# Binder variants against Spherulation-specific family 4

The target is Spherulation-specific family 4 from Tracheophyta.

Target sequence: MAFSIDSHAHSTSISTFLILALFAAATQLVYHHRLGAEAASMQVMVPAYFNPTGNAAAWAALNSAASSLPNRVVAIANPSNGPSTSQQSDYVAAISSLHSASGRVVGYVYSGYGNRALASVKADIDSWYAFYSIDGIFIDEVANTDGEQSYYQQLYQYIKSKNSSSLVVNNPGTSTLSSYLFYNGTRVADVICVFESSGAAALQWTTQSWTSSYDPSNFLALAYNTSDVDVEDFDYGDVIDHAYQQRAGWVYVTSDTLPNPWDTVPSYFSNEIEYIAEDNYLP

Starting minibinder: MEKAREIYERALERLKRRAKRENMSAIELIIYHLAYAELAKEAGISVEEQVERFKDILEDVLGDKLSDEEIDEYIEIMRILIEMAMAM

None of these binders has been made or assayed; all structures and binding effects are predictions.

## Isoleucine 31 to arginine, isoleucine 77 to glutamine

If these mutations go ahead, the starting design is predicted to remain by far the better binder. Its Ile31 (helix 2) rests against target Leu22, Ala25 and Ala26, and its Ile77 (helix 4) against target Ile14 and Ile19. The variant cannot be placed reliably, probably because polar side chains suit this hydrophobic surface poorly.

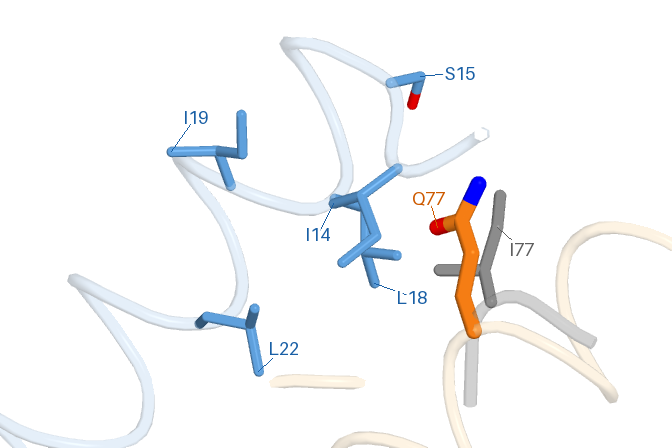
Isoleucine 77 (gray) to glutamine (orange), with target Ile14, Ile19 and Leu22 (blue). Throughout, dashed lines are the polar contacts of just the one model drawn; the discussion ignores those that don't recur across predictions.

## Arginine 21 to histidine, alanine 85 to isoleucine

Benchmarked against the current lead, this variant ranks lower for predicted binding. On binder helix 1, Arg21 contacts target Leu203 and Phe234 and hydrogen-bonds to the Asp233 backbone; histidine bonds to target Gln204 instead. Binder Ile85 gains contact with target Phe23 as binder Leu34 loses it, perhaps cancelling any benefit.

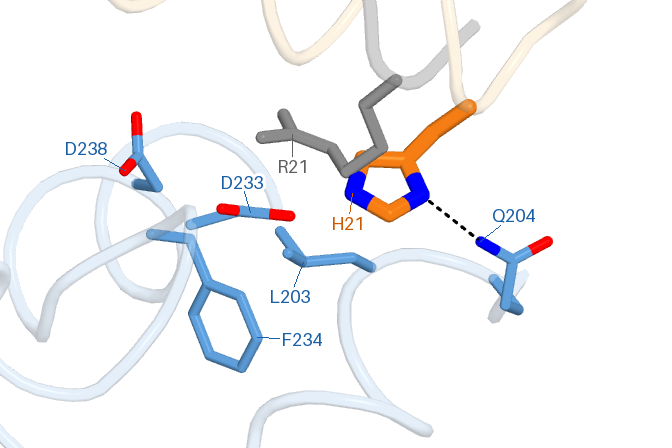
Arginine 21 to histidine, with target Leu203, Gln204, Asp233 and Phe234.

## Isoleucine 7 to methionine, alanine 35 to valine

These mutations leave predicted affinity about as it is and are not kept. Binder position 7 trades target Asn280 for Glu278, while valine firms up alanine's marginal contact with target Leu29 and Val30.

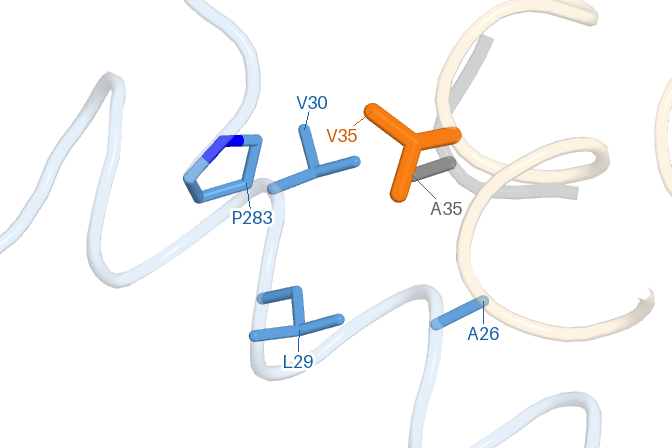
Alanine 35 to valine, with target Leu29 and Val30.

## Arginine 21 to lysine, aspartate 72 to asparagine

The binder carrying Lys21 and Asn72 underperforms the current lead in modelled binding. Lysine keeps the charge but loses target Leu203, Phe234 and the hydrogen bond to Asp233. Binder position 72 has no stable contact either way, so arginine's longer, branched tip may be what is missed.

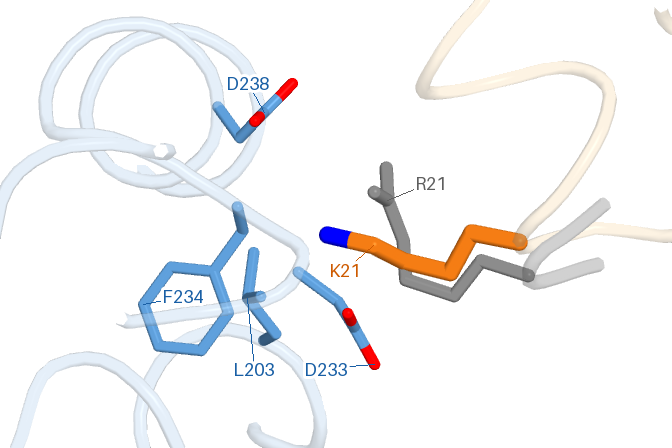
Arginine 21 to lysine, with target Leu203, Asp233 and Phe234.

## Aspartate 72 to glutamate

If this mutation goes ahead, the variant is expected to roughly match the current lead, which stays. Neither acidic side chain engages the target persistently.

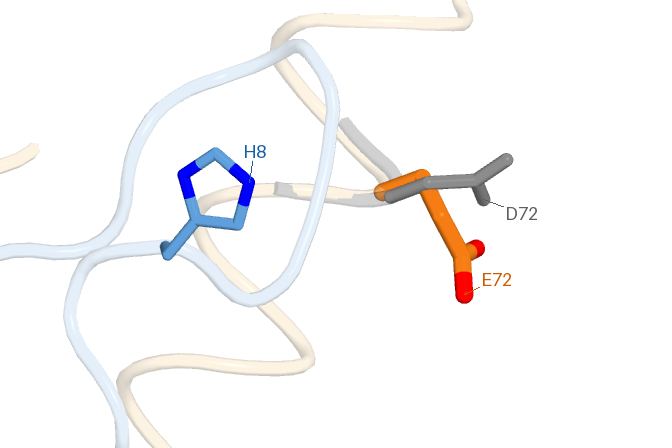
Aspartate 72 to glutamate, with target His8.

## Alanine 11 to glutamate, arginine 17 to serine

Compared with the current lead, this variant ranks lower for computed binding. Binder Ala11 touches target Leu282, whereas glutamate lies against target Tyr275 and near the like-charged Asp241. Serine forfeits arginine's salt bridges to target Asp235 and Asp238. Both mutations make helix 1 less positive, a likely handicap opposite an acidic patch.

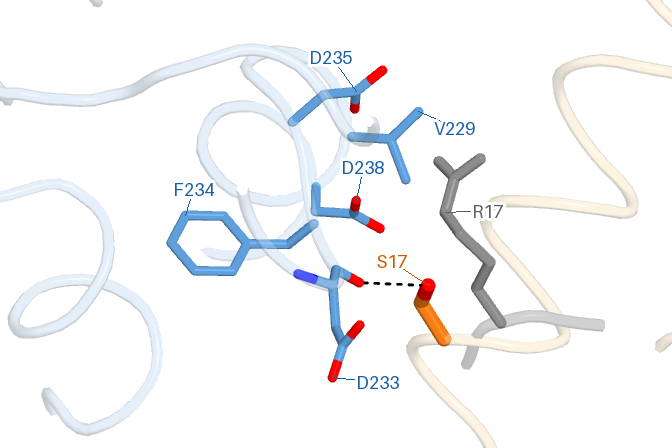
Arginine 17 to serine, with target Asp233, Asp235 and Asp238.

## Isoleucine 7 to arginine, arginine 10 to proline

This pair improves predicted affinity and is carried forward. Binder Arg7 meets target Glu278 instead of Asn280, while proline gives up arginine's contact with target Tyr275 and salt bridge to Glu278. Elsewhere, binder Arg17 reaches target Phe234 and binder Arg21 pairs with target Asp238. These gains may outweigh proline's usual cost in a helix, but neither mutation is isolated.

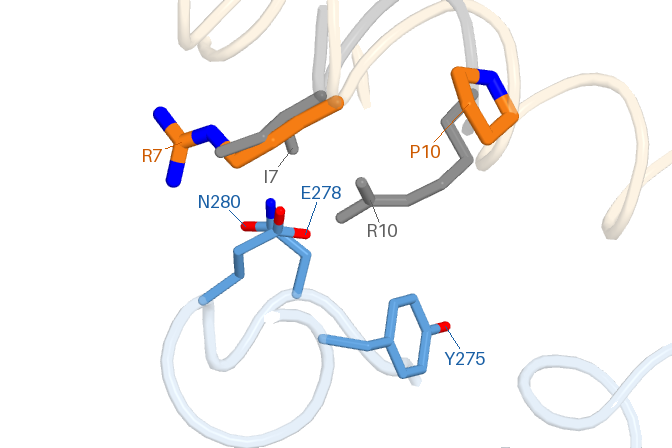
Isoleucine 7 to arginine and arginine 10 to proline, with target Tyr275, Glu278 and Asn280.

## Isoleucine 31 to methionine, isoleucine 80 to glycine

The binder carrying Met31 and Gly80 underperforms the current lead in predicted binding. Methionine keeps target Ala25 and Ala26 but loses Leu22, and binder positions 80 and 84 both release target Ile19. Glycine may also loosen helix 4.

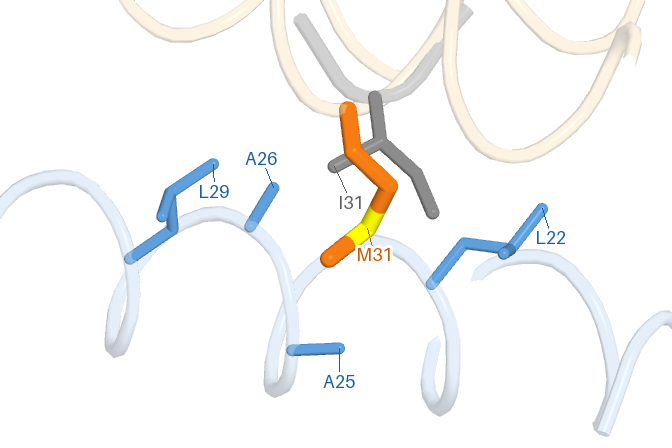
Isoleucine 31 to methionine, with target Leu22, Ala25 and Ala26.

## Arginine 17 to tyrosine, methionine 84 to phenylalanine

If both mutations are made, the current lead is expected to remain much the better binder. The variant has no dependable bound arrangement. Tyrosine cannot reproduce arginine's salt bridges to target Asp235 and Asp238, and rigid phenylalanine may fit less readily than methionine against target Ile19 and Phe23.

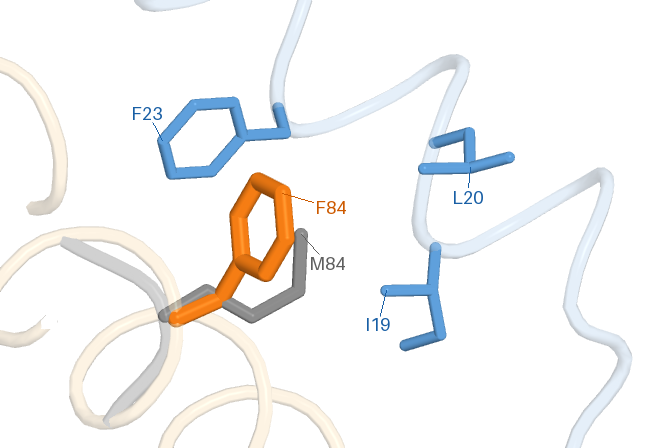
Methionine 84 to phenylalanine, overlaid on the current lead's pose, with target Ile19, Leu20 and Phe23.

## Arginine 14 to methionine, alanine 85 to lysine

Benchmarked against the current lead, this variant ranks far lower for predicted binding, and its placement is uncertain. Binder Arg14 forms a salt bridge with target Asp235 and lies along Gly237, Asp238 and Tyr275. Removing that charge while adding one near hydrophobic target Phe23 plausibly mismatches both surfaces.

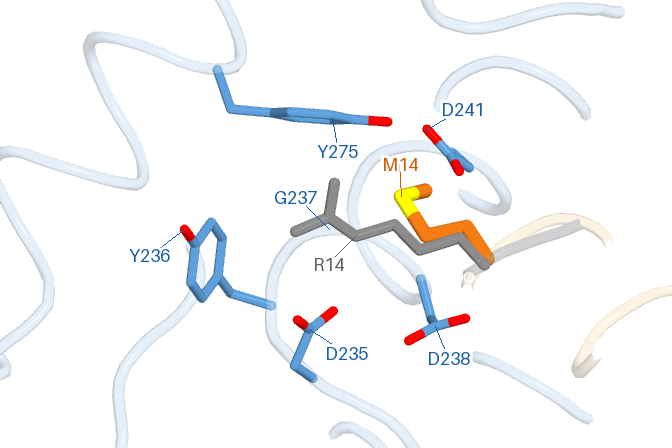
Arginine 14 to methionine, overlaid on the current lead's pose, with target Asp235, Asp238 and Tyr275.

## Proline 10 to arginine, glutamate 38 to methionine

These mutations improve computed affinity, and both are kept. Restored binder Arg10 recovers target Tyr275 and the Glu278 salt bridge. On binder helix 2, Glu38 has no lasting contact, whereas methionine nestles among target Phe23, Ala26, Thr27 and Val30. Charge pairing and hydrophobic burial may both contribute.

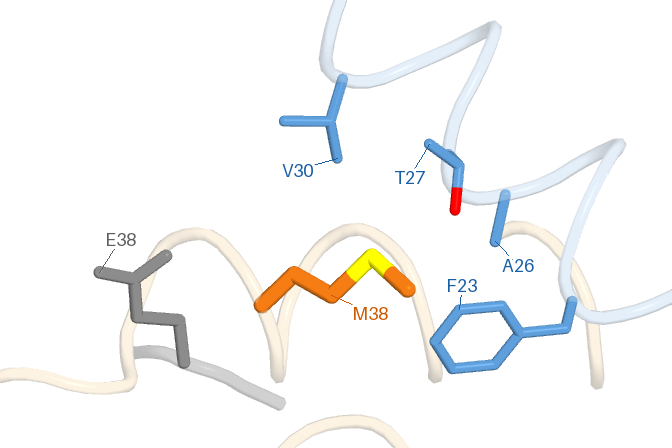
Glutamate 38 to methionine, with target Phe23, Ala26, Thr27 and Val30.

## Alanine 11 to glutamine, arginine 14 to lysine

The binder carrying Gln11 and Lys14 falls short of the current lead in modelled binding. Glutamine preserves contact with target Leu282. Lysine retains the salt bridge to target Asp241 and hydrogen bond to Tyr275 but loses the Asp235 bridge, a possible cause of the decline.

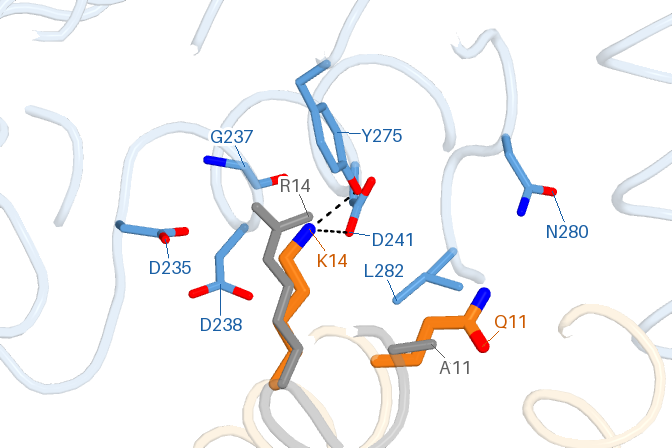
Alanine 11 to glutamine and arginine 14 to lysine, with target Asp235, Asp241, Tyr275 and Leu282.

## Tyrosine 32 to leucine, methionine 84 to phenylalanine

If this pair goes ahead, the current lead is predicted to stay the better binder. Leucine only grazes target Leu29, where tyrosine sits firmly, and phenylalanine keeps target Phe23 but loses Ile19. Binder Met38 also loses target Phe23 and Ala26, suggesting a wider disturbance of the hydrophobic fit.

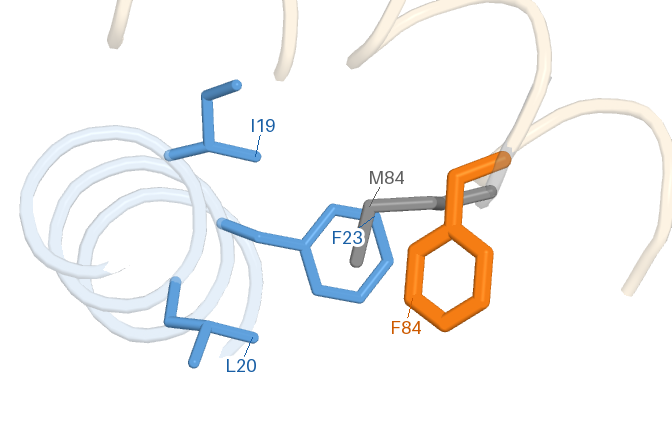
Methionine 84 to phenylalanine, with target Ile19, Leu20 and Phe23.

## Leucine 39 to threonine, leucine 81 to isoleucine

Set against the current lead, this variant ranks far lower for computed binding. Binder Leu39 contacts target Val30, His33 and Pro283; the smaller, polar threonine merely brushes target Asn280, and binder Met38 loses target Phe23 and Ala26. Isoleucine retains target Ile19, Leu22 and Phe23, which points tentatively to helix 2 as the problem.

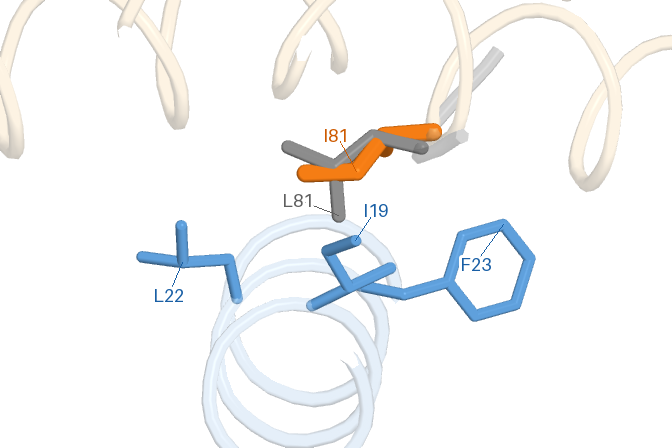
Leucine 81 to isoleucine, with target Ile19, Leu22 and Phe23.

## Alanine 40 to glutamate

This helix 2 mutation improves predicted affinity and is retained. Alanine has no consistent contact and glutamate only skims target Asn280, so direct contacts do not explain the gain. The effect may be indirect: binder Arg17, Arg21 and Tyr32 gain target Phe234, Asp238 and Leu282, respectively, although binder Arg10 loses target Tyr275 and Glu278.

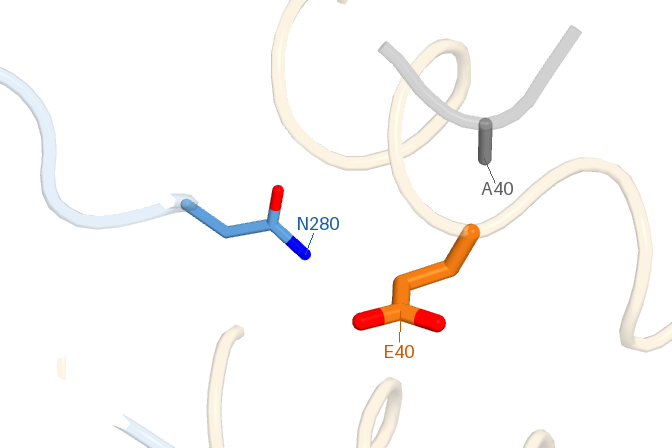
Alanine 40 to glutamate, with target Asn280.

## Isoleucine 31 to tryptophan, alanine 35 to isoleucine

The binder carrying Trp31 and Ile35 greatly underperforms the current lead in predicted binding. Tryptophan keeps target Leu22 but exchanges Ala25 and Ala26 for Leu29 and Pro283. Isoleucine presses on target Ala26 and Leu29, which alanine scarcely reaches. Binder Ile27 and Tyr32 also change partners, suggesting that the added bulk displaces helix 2.

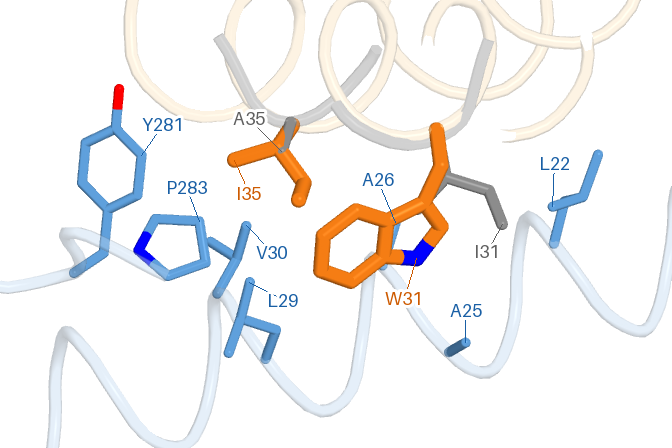
Isoleucine 31 to tryptophan and alanine 35 to isoleucine, with target Leu22, Ala26, Leu29 and Pro283.

## The final design and the target's preferences

The best design combines isoleucine 7 to arginine, glutamate 38 to methionine and alanine 40 to glutamate. It ranks far above the start for predicted binding, with a confidently modelled interface.

Final sequence: MEKARERYERALERLKRRAKRENMSAIELIIYHLAYAMLEKEAGISVEEQVERFKDILEDVLGDKLSDEEIDEYIEIMRILIEMAMAM

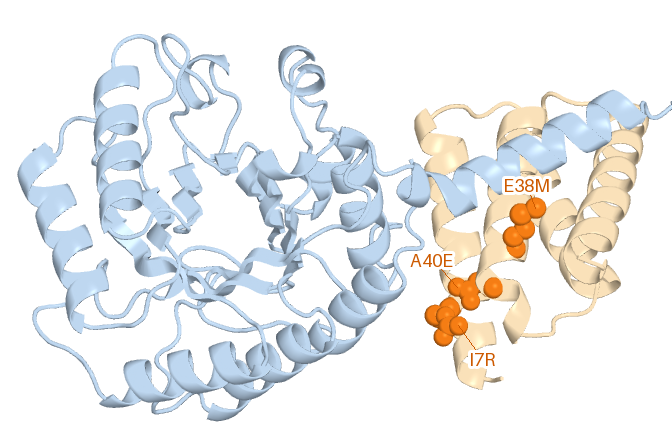
The final complex, with the target pale blue, the binder pale orange and mutated side chains as orange spheres.

The predictions favor a binder with two distinct surfaces. On helix 1, Lys3 and arginines 7, 10, 14, 17 and 21 meet the target's acidic Asp228, Asp235, Asp238, Glu274 and Glu278. Every variant replacing binder Arg14, Arg17 or Arg21 fares worse, even with lysine at 14 or 21, though each carries a second mutation.

On helices 2 and 4, the predictions favor hydrophobic side chains of closely matched size. Binder Ile27, Ile31, Leu34, Met38, Ile77, Ile80, Leu81 and Met84 cover the target between Ile14 and Val30, while binder Tyr32, Tyr36 and Leu39 hold target Leu282. Glutamate is preferred to alanine at binder position 40, for unclear reasons.

The paired mutations suggest avoiding negative charge at binder position 11, polar residues at 31, 39 and 77, smaller residues at 32 and 80, phenylalanine at 84, and extra bulk at 31 and 35 together.